Designing a nanobody against a signal-transducing histidine kinase

The target was a signal-transducing histidine kinase, possibly just one domain of the protein. Its site combined a helical surface with neighbouring strands and loops.

Target sequence: MEDKYFYRKIIDEIPLPVYVFQDGDLMFFNQAFVEYSRYNRDELKGVNFLDLIHPAYRDTLVAQTRLALSGQHKNLPPEPEIQVLRKNGEARWVRISPRIIEYNGQPAVLGVVADVTEYKHS

The binder was a nanobody with three binding loops, CDR1, CDR2 and CDR3.

Starting sequence: QVQLVESGGGLVQAGGSLRLSCAASRSISGIVLMGWYRQAPGKQRELVADILRNGNTDYADSVKGRFTIARDNAKNTAYLQMNSLKPEDTAVYYCNAFTYRDITRGLWGQGTQVTVSS

Folding the sequences together gives this model.
């Protein structure tokens, strides 16, 4: 009943994009992430995670990840808002909810994405 | 195959100064963040200072006013000037760097010993 196949099915039914990245690699992504990004699954296996982030926010993401890894959470926004890029280059505002997790004995980032573009002025 | 190489560690009397350097063994484009951590025996590794490629710096409270970090982006090199050294600054100092490819694990040097005697 509580096998790993069942939990994977639950995660793929979540309507928000879910991801895990470790360094530049996407270690996991659900079906909603595939659909939101406008890439197919094979393409996502080949991209650097930061290629999905608008260039103006890439250095910020690196700095925020370092602060989270060092335990300095009080200096971090709890749900940062950044711009991401879909395959066609369309920029979207997202709110992310990141957590540091362990993957293969090393730090990784688990996140959930909410599109907030319509709450931003044009 | 890319490694960070620290230099400038050693033995110094309390009140003295040391300057640490950290350079990539080969050129690394896209180093976003370079920094220094330290680990004393029996303690956890702690952030000392880091610097973004835009020049923004961050320091541990214990070293503010005594240590200064700088970087040369063209050479992918960071420098840590350590003044007014105290015995509690004794530790192995590790250089690290974060890039767009090495975001969560980062790149780490092998460490250089700094020993401050009274």
């Amino acid at each position: 009943m509580e096998d790993k196949y069942f939990y994977r099915k639950i995660i793929d039914e979540i309507p928000l994009p879910v991801y895990v990245f470790q360094d530049g690699d996407l270690m996991f992504f659900n079906q909603a992430f595939v659909e939101y990004s406008r890439y197919n699954r094979d393409e996502l296996k080949g991209v650097n995670f930061l290629d999905l982030i608008h260039p103006a926010y890439r250095d910020t993401l690196v700095a925020q990840t370092r602060l989270a890894l060092s335990g300095q959470h009080k200096n971090l926004p709890p749900e940062p808002e950044i711009q991401v890029l879909r395959k066609n280059g369309e920029a979207r505002w997202v709110r992310i909810s990141p957590r540091i997790i362990e993957y293969n004995g090393q730090p990784a980032v688990l996140g959930v994405v909410a599109d907030v573009t319509e709450y931003k002025h044009s | 195959q890319v490694q960070l190489v620290e230099s400038g560690g050693g033995l110094v009397q309390a009140g003295g100064s040391l300057r640490l350097s950290c350079a990539a063994s080969r050129s690394i484009s896209g180093i976003v963040l370079m920094g220094w951590y330290r680990q004393a025996p029996g303690k956890q590794r702690e952030l000392v200072a880091d610097i973004l490629r835009n020049g923004n710096t961050d320091y541990a409270d214990s070293v503010k006013g005594r240590f200064t970090i700088a970087r040369d982006n063209a050479k992918n090199t960071a420098y840590l000037q350590m003044n007014s050294l105290k015995p509690e600054d004794t530790a192995v100092y590790y250089c690290n760097a974060f890039t767009y490819r090495d975001i969560t694990r980062g790149l780490w040097g092998q460490g250089t010993q700094v020993t401050v005697s009274s």

Residues are numbered sequentially along each chain, not by an antibody scheme. All structures and outcomes here were computed, and none was checked by experiment.

At the start, the nanobody's CDR1 and CDR2 lay against the target's helical residues D59, V62, A63 and R66, while CDR3 reached across to the target's F21, D23 and L50. Every swap below was made in the nanobody, on the best design so far.

The first design, D58I in CDR2, had higher predicted affinity than the start. The aspartate had formed a salt bridge with the target's R66, whereas isoleucine packed against the target's L67, and the nanobody's Y37 gained a hydrogen bond to R66. With the nanobody's D50 already pairing with that arginine, a second acid may have been dispensable. The swap was kept.

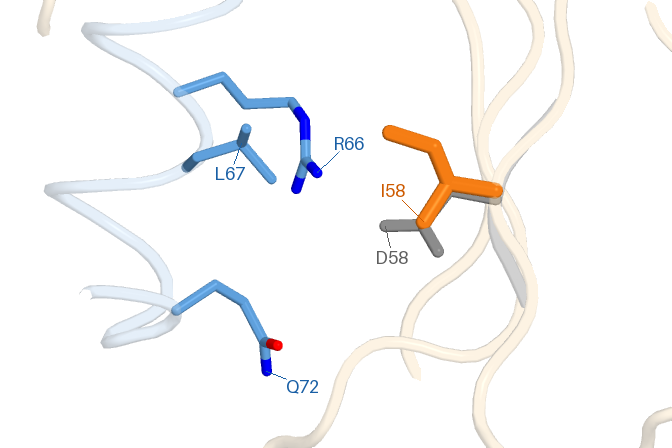
D58I near the target's R66, L67 and Q72, with the old side chain gray, the new one orange and target residues blue. Here and below, any dashes link polar atoms that lie close in one sampled model; only those that persist from model to model count as bonds in the text.

D102Y in CDR3 also raised predicted affinity. The aspartate had sat close to the target's D23, placing two negative charges together. Tyrosine only grazed D23, so the benefit probably came from relieving repulsion. This became the best design so far.

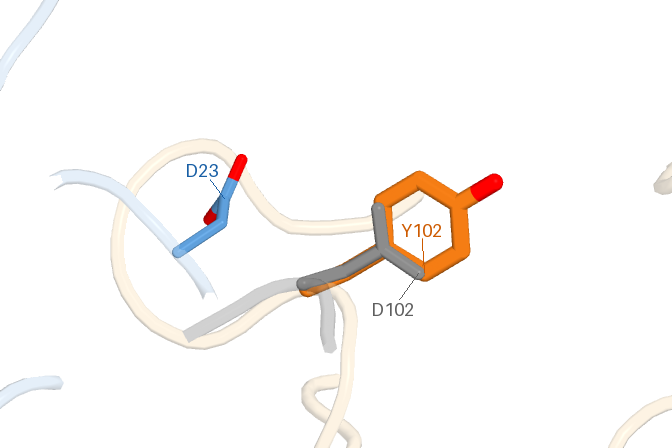
D102Y beside the target's D23.

With T104S in CDR3, predicted affinity was far lower. Serine preserved threonine's hydrogen bonds to the target's D23 and the backbone of P107, but lost its packing against the target's F21. The two side chains differ by one methyl group, which apparently mattered as a snug nonpolar contact. Threonine stayed.

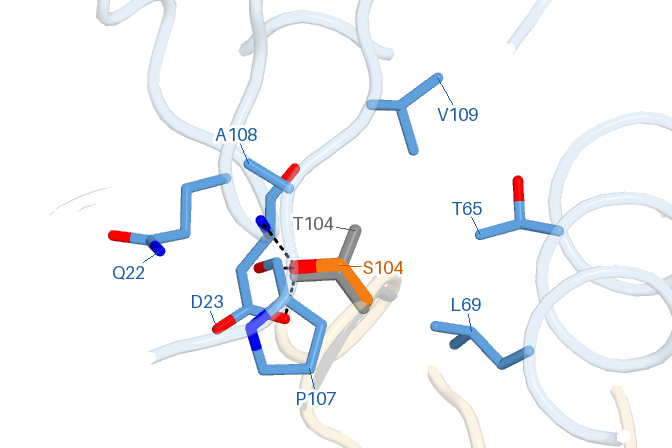
T104S among the target's Q22, D23, T65, L69, P107, A108 and V109.

Combining V32W in CDR1 with R101Q in CDR3 lowered predicted affinity. Valine had rested on the target's D59 and V62, and tryptophan extended to L50 and R58 as well, but the nanobody's Y100 lost its packing on those same two residues. Position 101 made only glancing contacts before and after. The large ring may have displaced a better-placed neighbour, though neither swap was tested alone. Both were dropped.

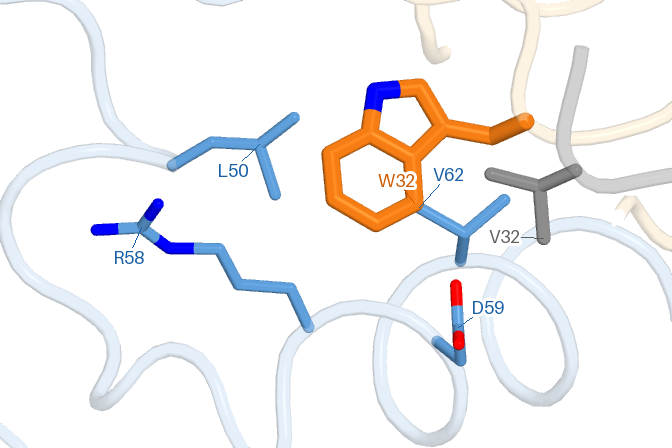
V32W with the target's L50, R58, D59 and V62.

I58F left predicted affinity about the same. Phenylalanine retained isoleucine's contact with the target's L67 and reached Q72 and N75 too. Covering more of this largely polar edge brought no evident benefit, and isoleucine remained.

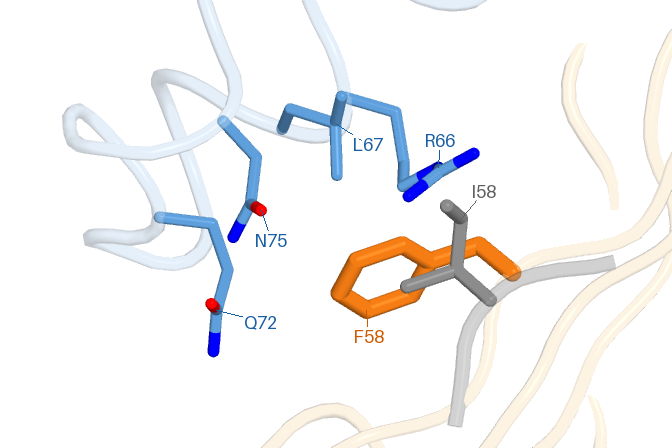
I58F near the target's R66, L67, Q72 and N75.

Predicted affinity fell sharply with I58T and T104Y together. The complex could no longer be modelled with confidence, so no new contacts could be read. A tyrosine ring may have been too large for threonine's place by the target's F21 and D23, but the swap beside the target's L67 could also have contributed. Neither was kept.

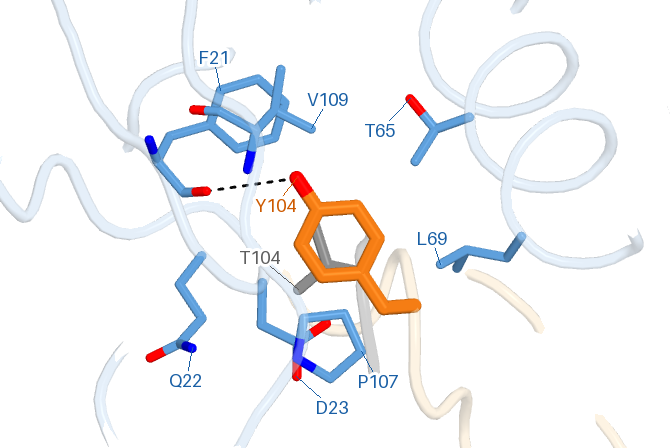
T104Y with the target's F21, Q22, D23, T65, L69, P107 and V109.

The CDR3 pair R101G and I103L gave much lower predicted affinity. Leucine kept isoleucine's packing on the target's F21, D23, L50 and V62 but missed T65. Glycine replaced an arginine that had hardly touched the target. These small contact changes did not readily explain so large a drop, and a more flexible loop was one possible cause. The pair was discarded.

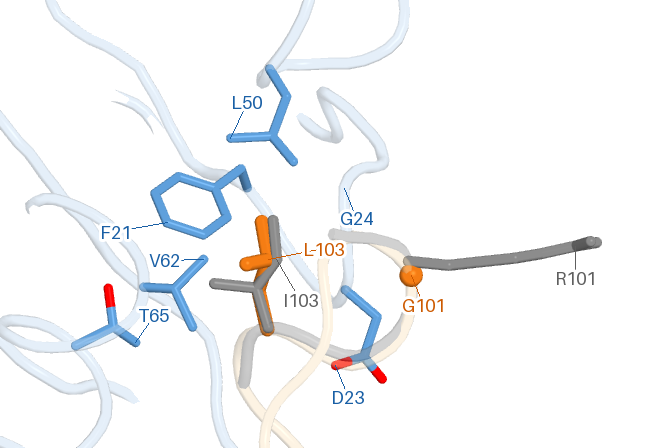
I103L and R101G near the target's F21, D23, G24, L50, V62 and T65.

A design carrying D50S and L52P in CDR2 was likewise far lower in predicted affinity. The salt bridge from position 50 to the target's R66 disappeared, as did the packing of position 52 on the target's A63, and neither new residue made a lasting contact. The nanobody's Y37 and I58 also lost packing. Serine lacks the charge and proline can distort a backbone, so either could have loosened this side of the interface. Both original residues stayed.

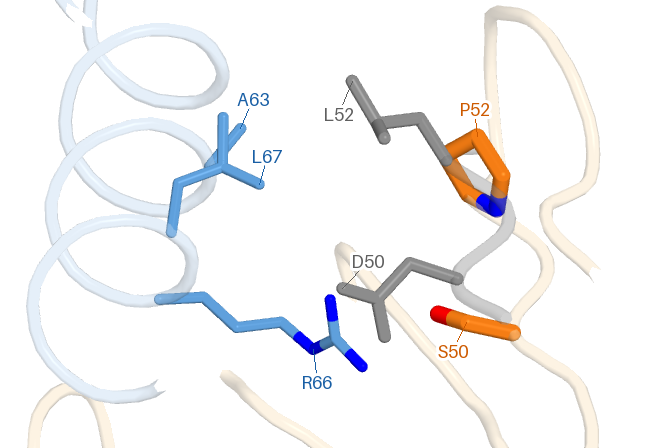
D50S and L52P opposite the target's A63, R66 and L67.

R53W in CDR2 reduced predicted affinity and was not retained. Arginine had formed a salt bridge with the target's D59, while tryptophan merely lay against it. An acidic side chain is generally better served by a positive charge or a well-placed hydrogen bond than by an aromatic face.

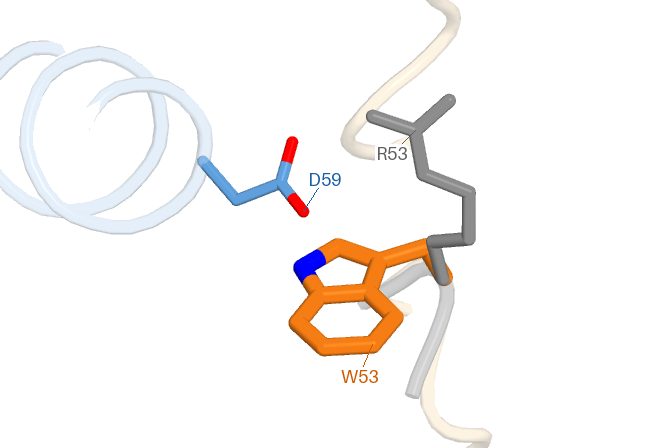
R53W beside the target's D59.

Predicted affinity was also lower for Y100D in CDR3. Tyrosine had packed on the target's L50, R58 and V62 and hydrogen-bonded to D59. The short aspartate only brushed the target's N48 and L50, and the nanobody's I103 lost its contact with the target's T65. The site seemed to suit a ring that covered nonpolar surface while offering a hydroxyl to the acid, and tyrosine stayed.

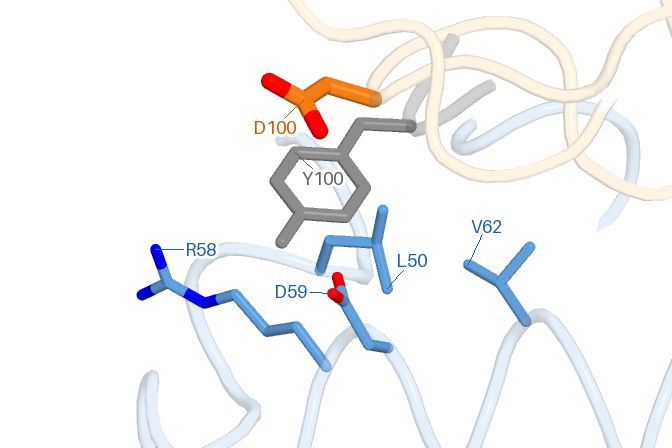
Y100D with the target's L50, R58, D59 and V62.

L33T in CDR1, together with I58D, produced higher predicted affinity. Leucine had packed on the target's R66, whereas threonine only skimmed A63 and R66. The restored aspartate at 58 gave up the packing on the target's L67 without regaining its salt bridge, and the nanobody's Y37 lost its hold on R66. These losses did not explain the improvement. Since isoleucine had earlier outperformed aspartate, the preference at 58 may have depended on the surrounding residues. Both swaps entered the best design so far.

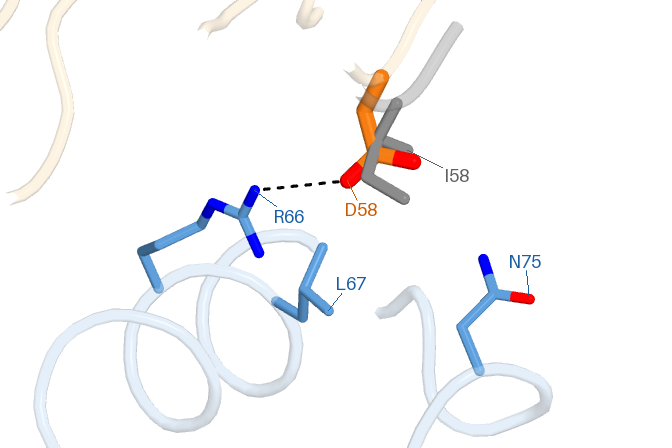
I58D near the target's R66, L67 and N75.

R101S made no appreciable difference to predicted affinity. In the best design so far, the arginine leaned on the target's N48, while serine made only faint contact with D23 and G24. The long, charged side chain therefore seemed to contribute little, although it was left in place.

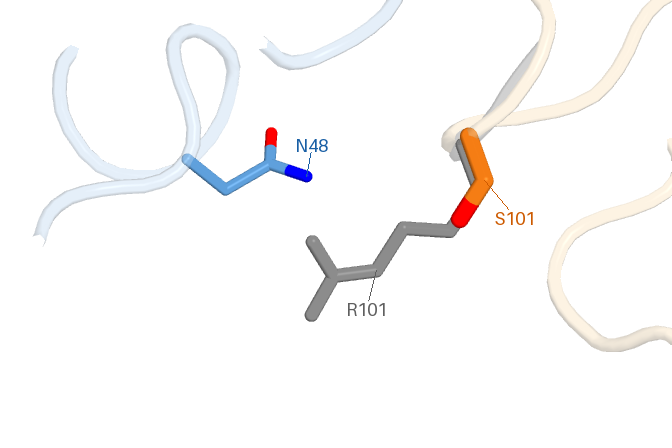
R101S and the target's N48.

G106E in CDR3 brought a steep fall in predicted affinity. Glycine had scarcely touched the target's D23, yet with glutamate no reliable binding arrangement emerged. The loop may have needed glycine's small size or backbone freedom, or the new acid may have been repelled by D23. Glycine was retained.

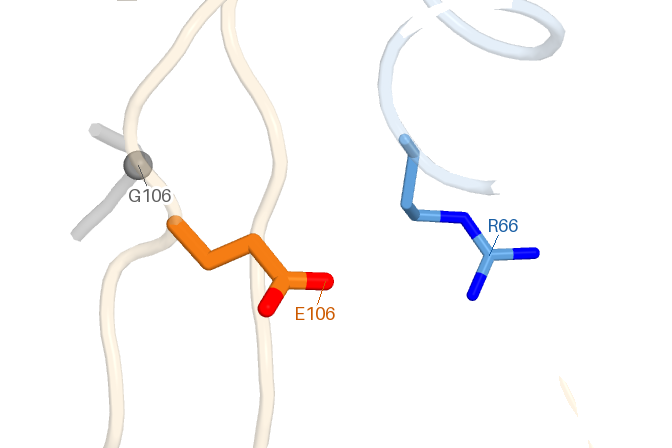
G106E and the target's R66.

When T104D accompanied G106E, predicted affinity was again far lower, with no dependable model of the complex. Aspartate put a negative charge where threonine had hydrogen-bonded to the target's D23, a chemically poor match. However, G106E had caused a large drop by itself, so the cost of T104D remained unknown. Both were set aside.

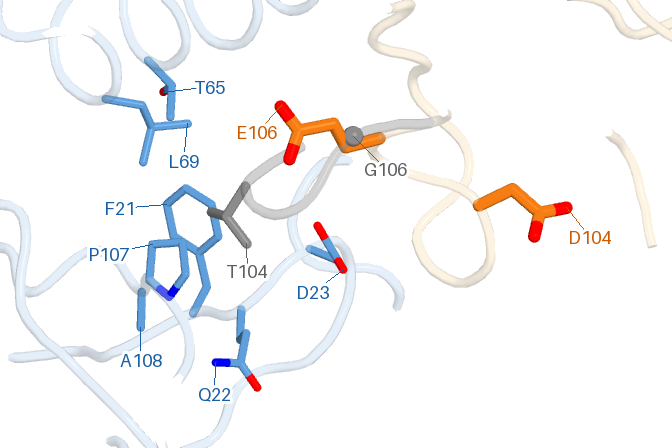
T104D and G106E laid onto the earlier design's pose, with the target's F21, Q22, D23, T65, L69, P107 and A108.

D58N in CDR2 with F98V in CDR3 lowered predicted affinity greatly. Asparagine packed on the target's L67, which aspartate had only grazed. Phenylalanine had spanned the target's R66 and L69, but valine reached only R66. That arginine lost its salt bridge with the nanobody's D50 and bonded instead to the CDR3 backbone at 103 and 104. This rearrangement may have been the cost, though it could not be assigned to one swap. Neither was carried forward.

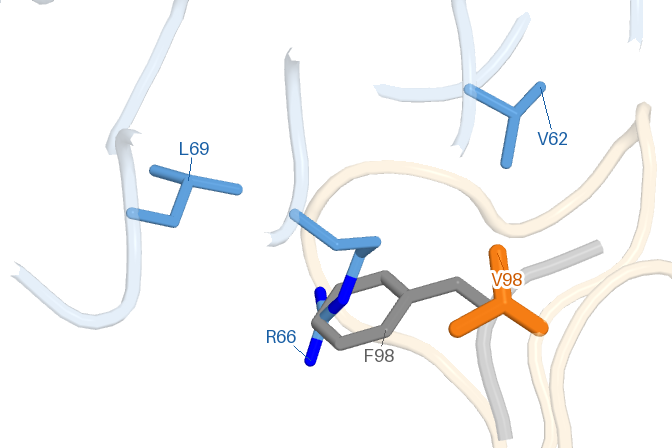
F98V with the target's V62, R66 and L69.

Predicted affinity was essentially unchanged by T33S and R53K. Serine, like threonine, hardly touched the target, and lysine maintained arginine's salt bridge to the target's D59. Both swaps conserved the local chemistry, and the best design so far stood.

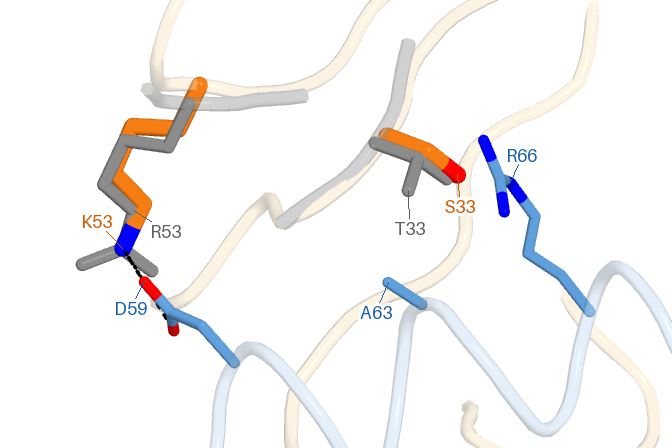
R53K and T33S near the target's D59, A63 and R66.

D50W resulted in lower predicted affinity. Tryptophan packed against the target's R66 in place of the salt bridge, and the nanobody's L52 lost contact with the target's A63. Bulk appeared to be a poor substitute for charge here, so aspartate remained.

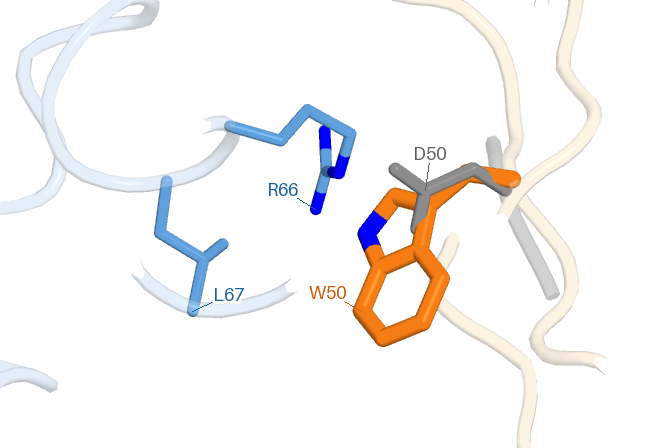
D50W with the target's R66 and L67.

With R53N and I103S, predicted affinity stayed about level. Asparagine replaced the salt bridge to the target's D59 with a hydrogen bond. Serine gave up isoleucine's packing on the target's F21, D23, L50, V62 and T65, but kept the backbone hydrogen bond to D23 and added a bond to that residue's backbone. The new bond may have offset the lost packing, although the paired swaps left this uncertain. Neither was adopted.

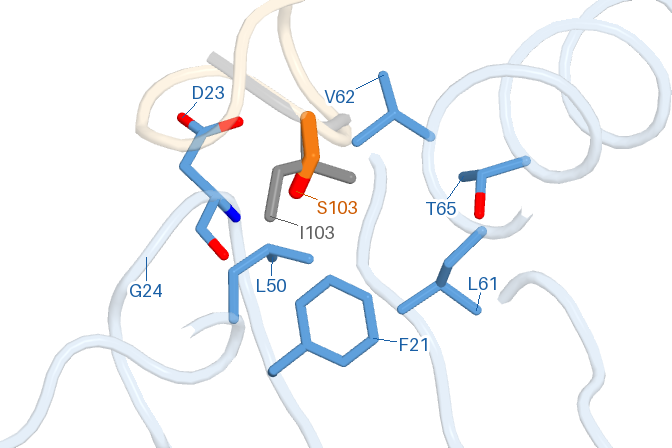
I103S among the target's F21, D23, G24, L50, L61, V62 and T65.

The best design overall was the one made by L33T and I58D. Because position 58 had returned to aspartate, it differed from the start only by L33T and D102Y. Its predicted affinity was far higher than the start's, and its interface was modelled with confidence.

Final sequence: QVQLVESGGGLVQAGGSLRLSCAASRSISGIVTMGWYRQAPGKQRELVADILRNGNTDYADSVKGRFTIARDNAKNTAYLQMNSLKPEDTAVYYCNAFTYRYITRGLWGQGTQVTVSS

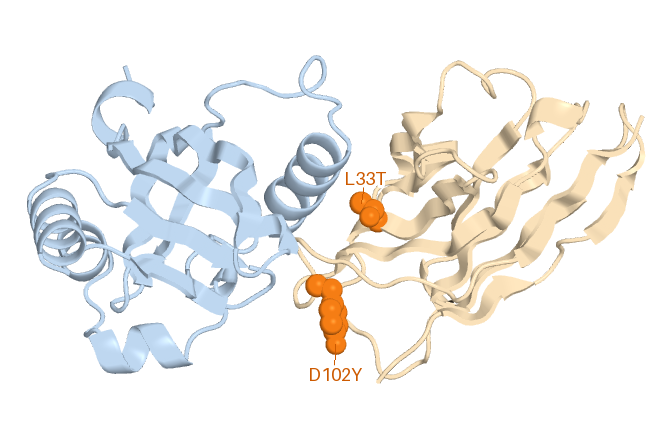
The final complex, with the target pale blue, the nanobody pale orange and side chains differing from the start as orange spheres.

Against this target, the predictions favored a CDR3 that hydrogen-bonded to the target's D23 through positions 103 to 105, with threonine at 104 also packing on the target's F21 and arginine at 105 supplying a salt bridge. They favored an uncharged residue at 102, glycine at 106 and tyrosine at 100, spread over the target's L50, R58, D59 and V62. Isoleucine at 103 packed widely, although serine was tolerated in one combination.

Along the target's helical surface, the predictions favored an acid at nanobody position 50 for the target's R66, and a basic or hydrogen-bonding residue at 53 for the target's D59. The best design also kept V32, L52 and F98 as nonpolar contacts and had a small polar residue at 33, while positions 58 and 101 allowed some variation. The changes to avoid were acids at 100, 102 and 106, tryptophan in place of either salt bridge at 50 and 53, and even the loss of a single methyl group at 104.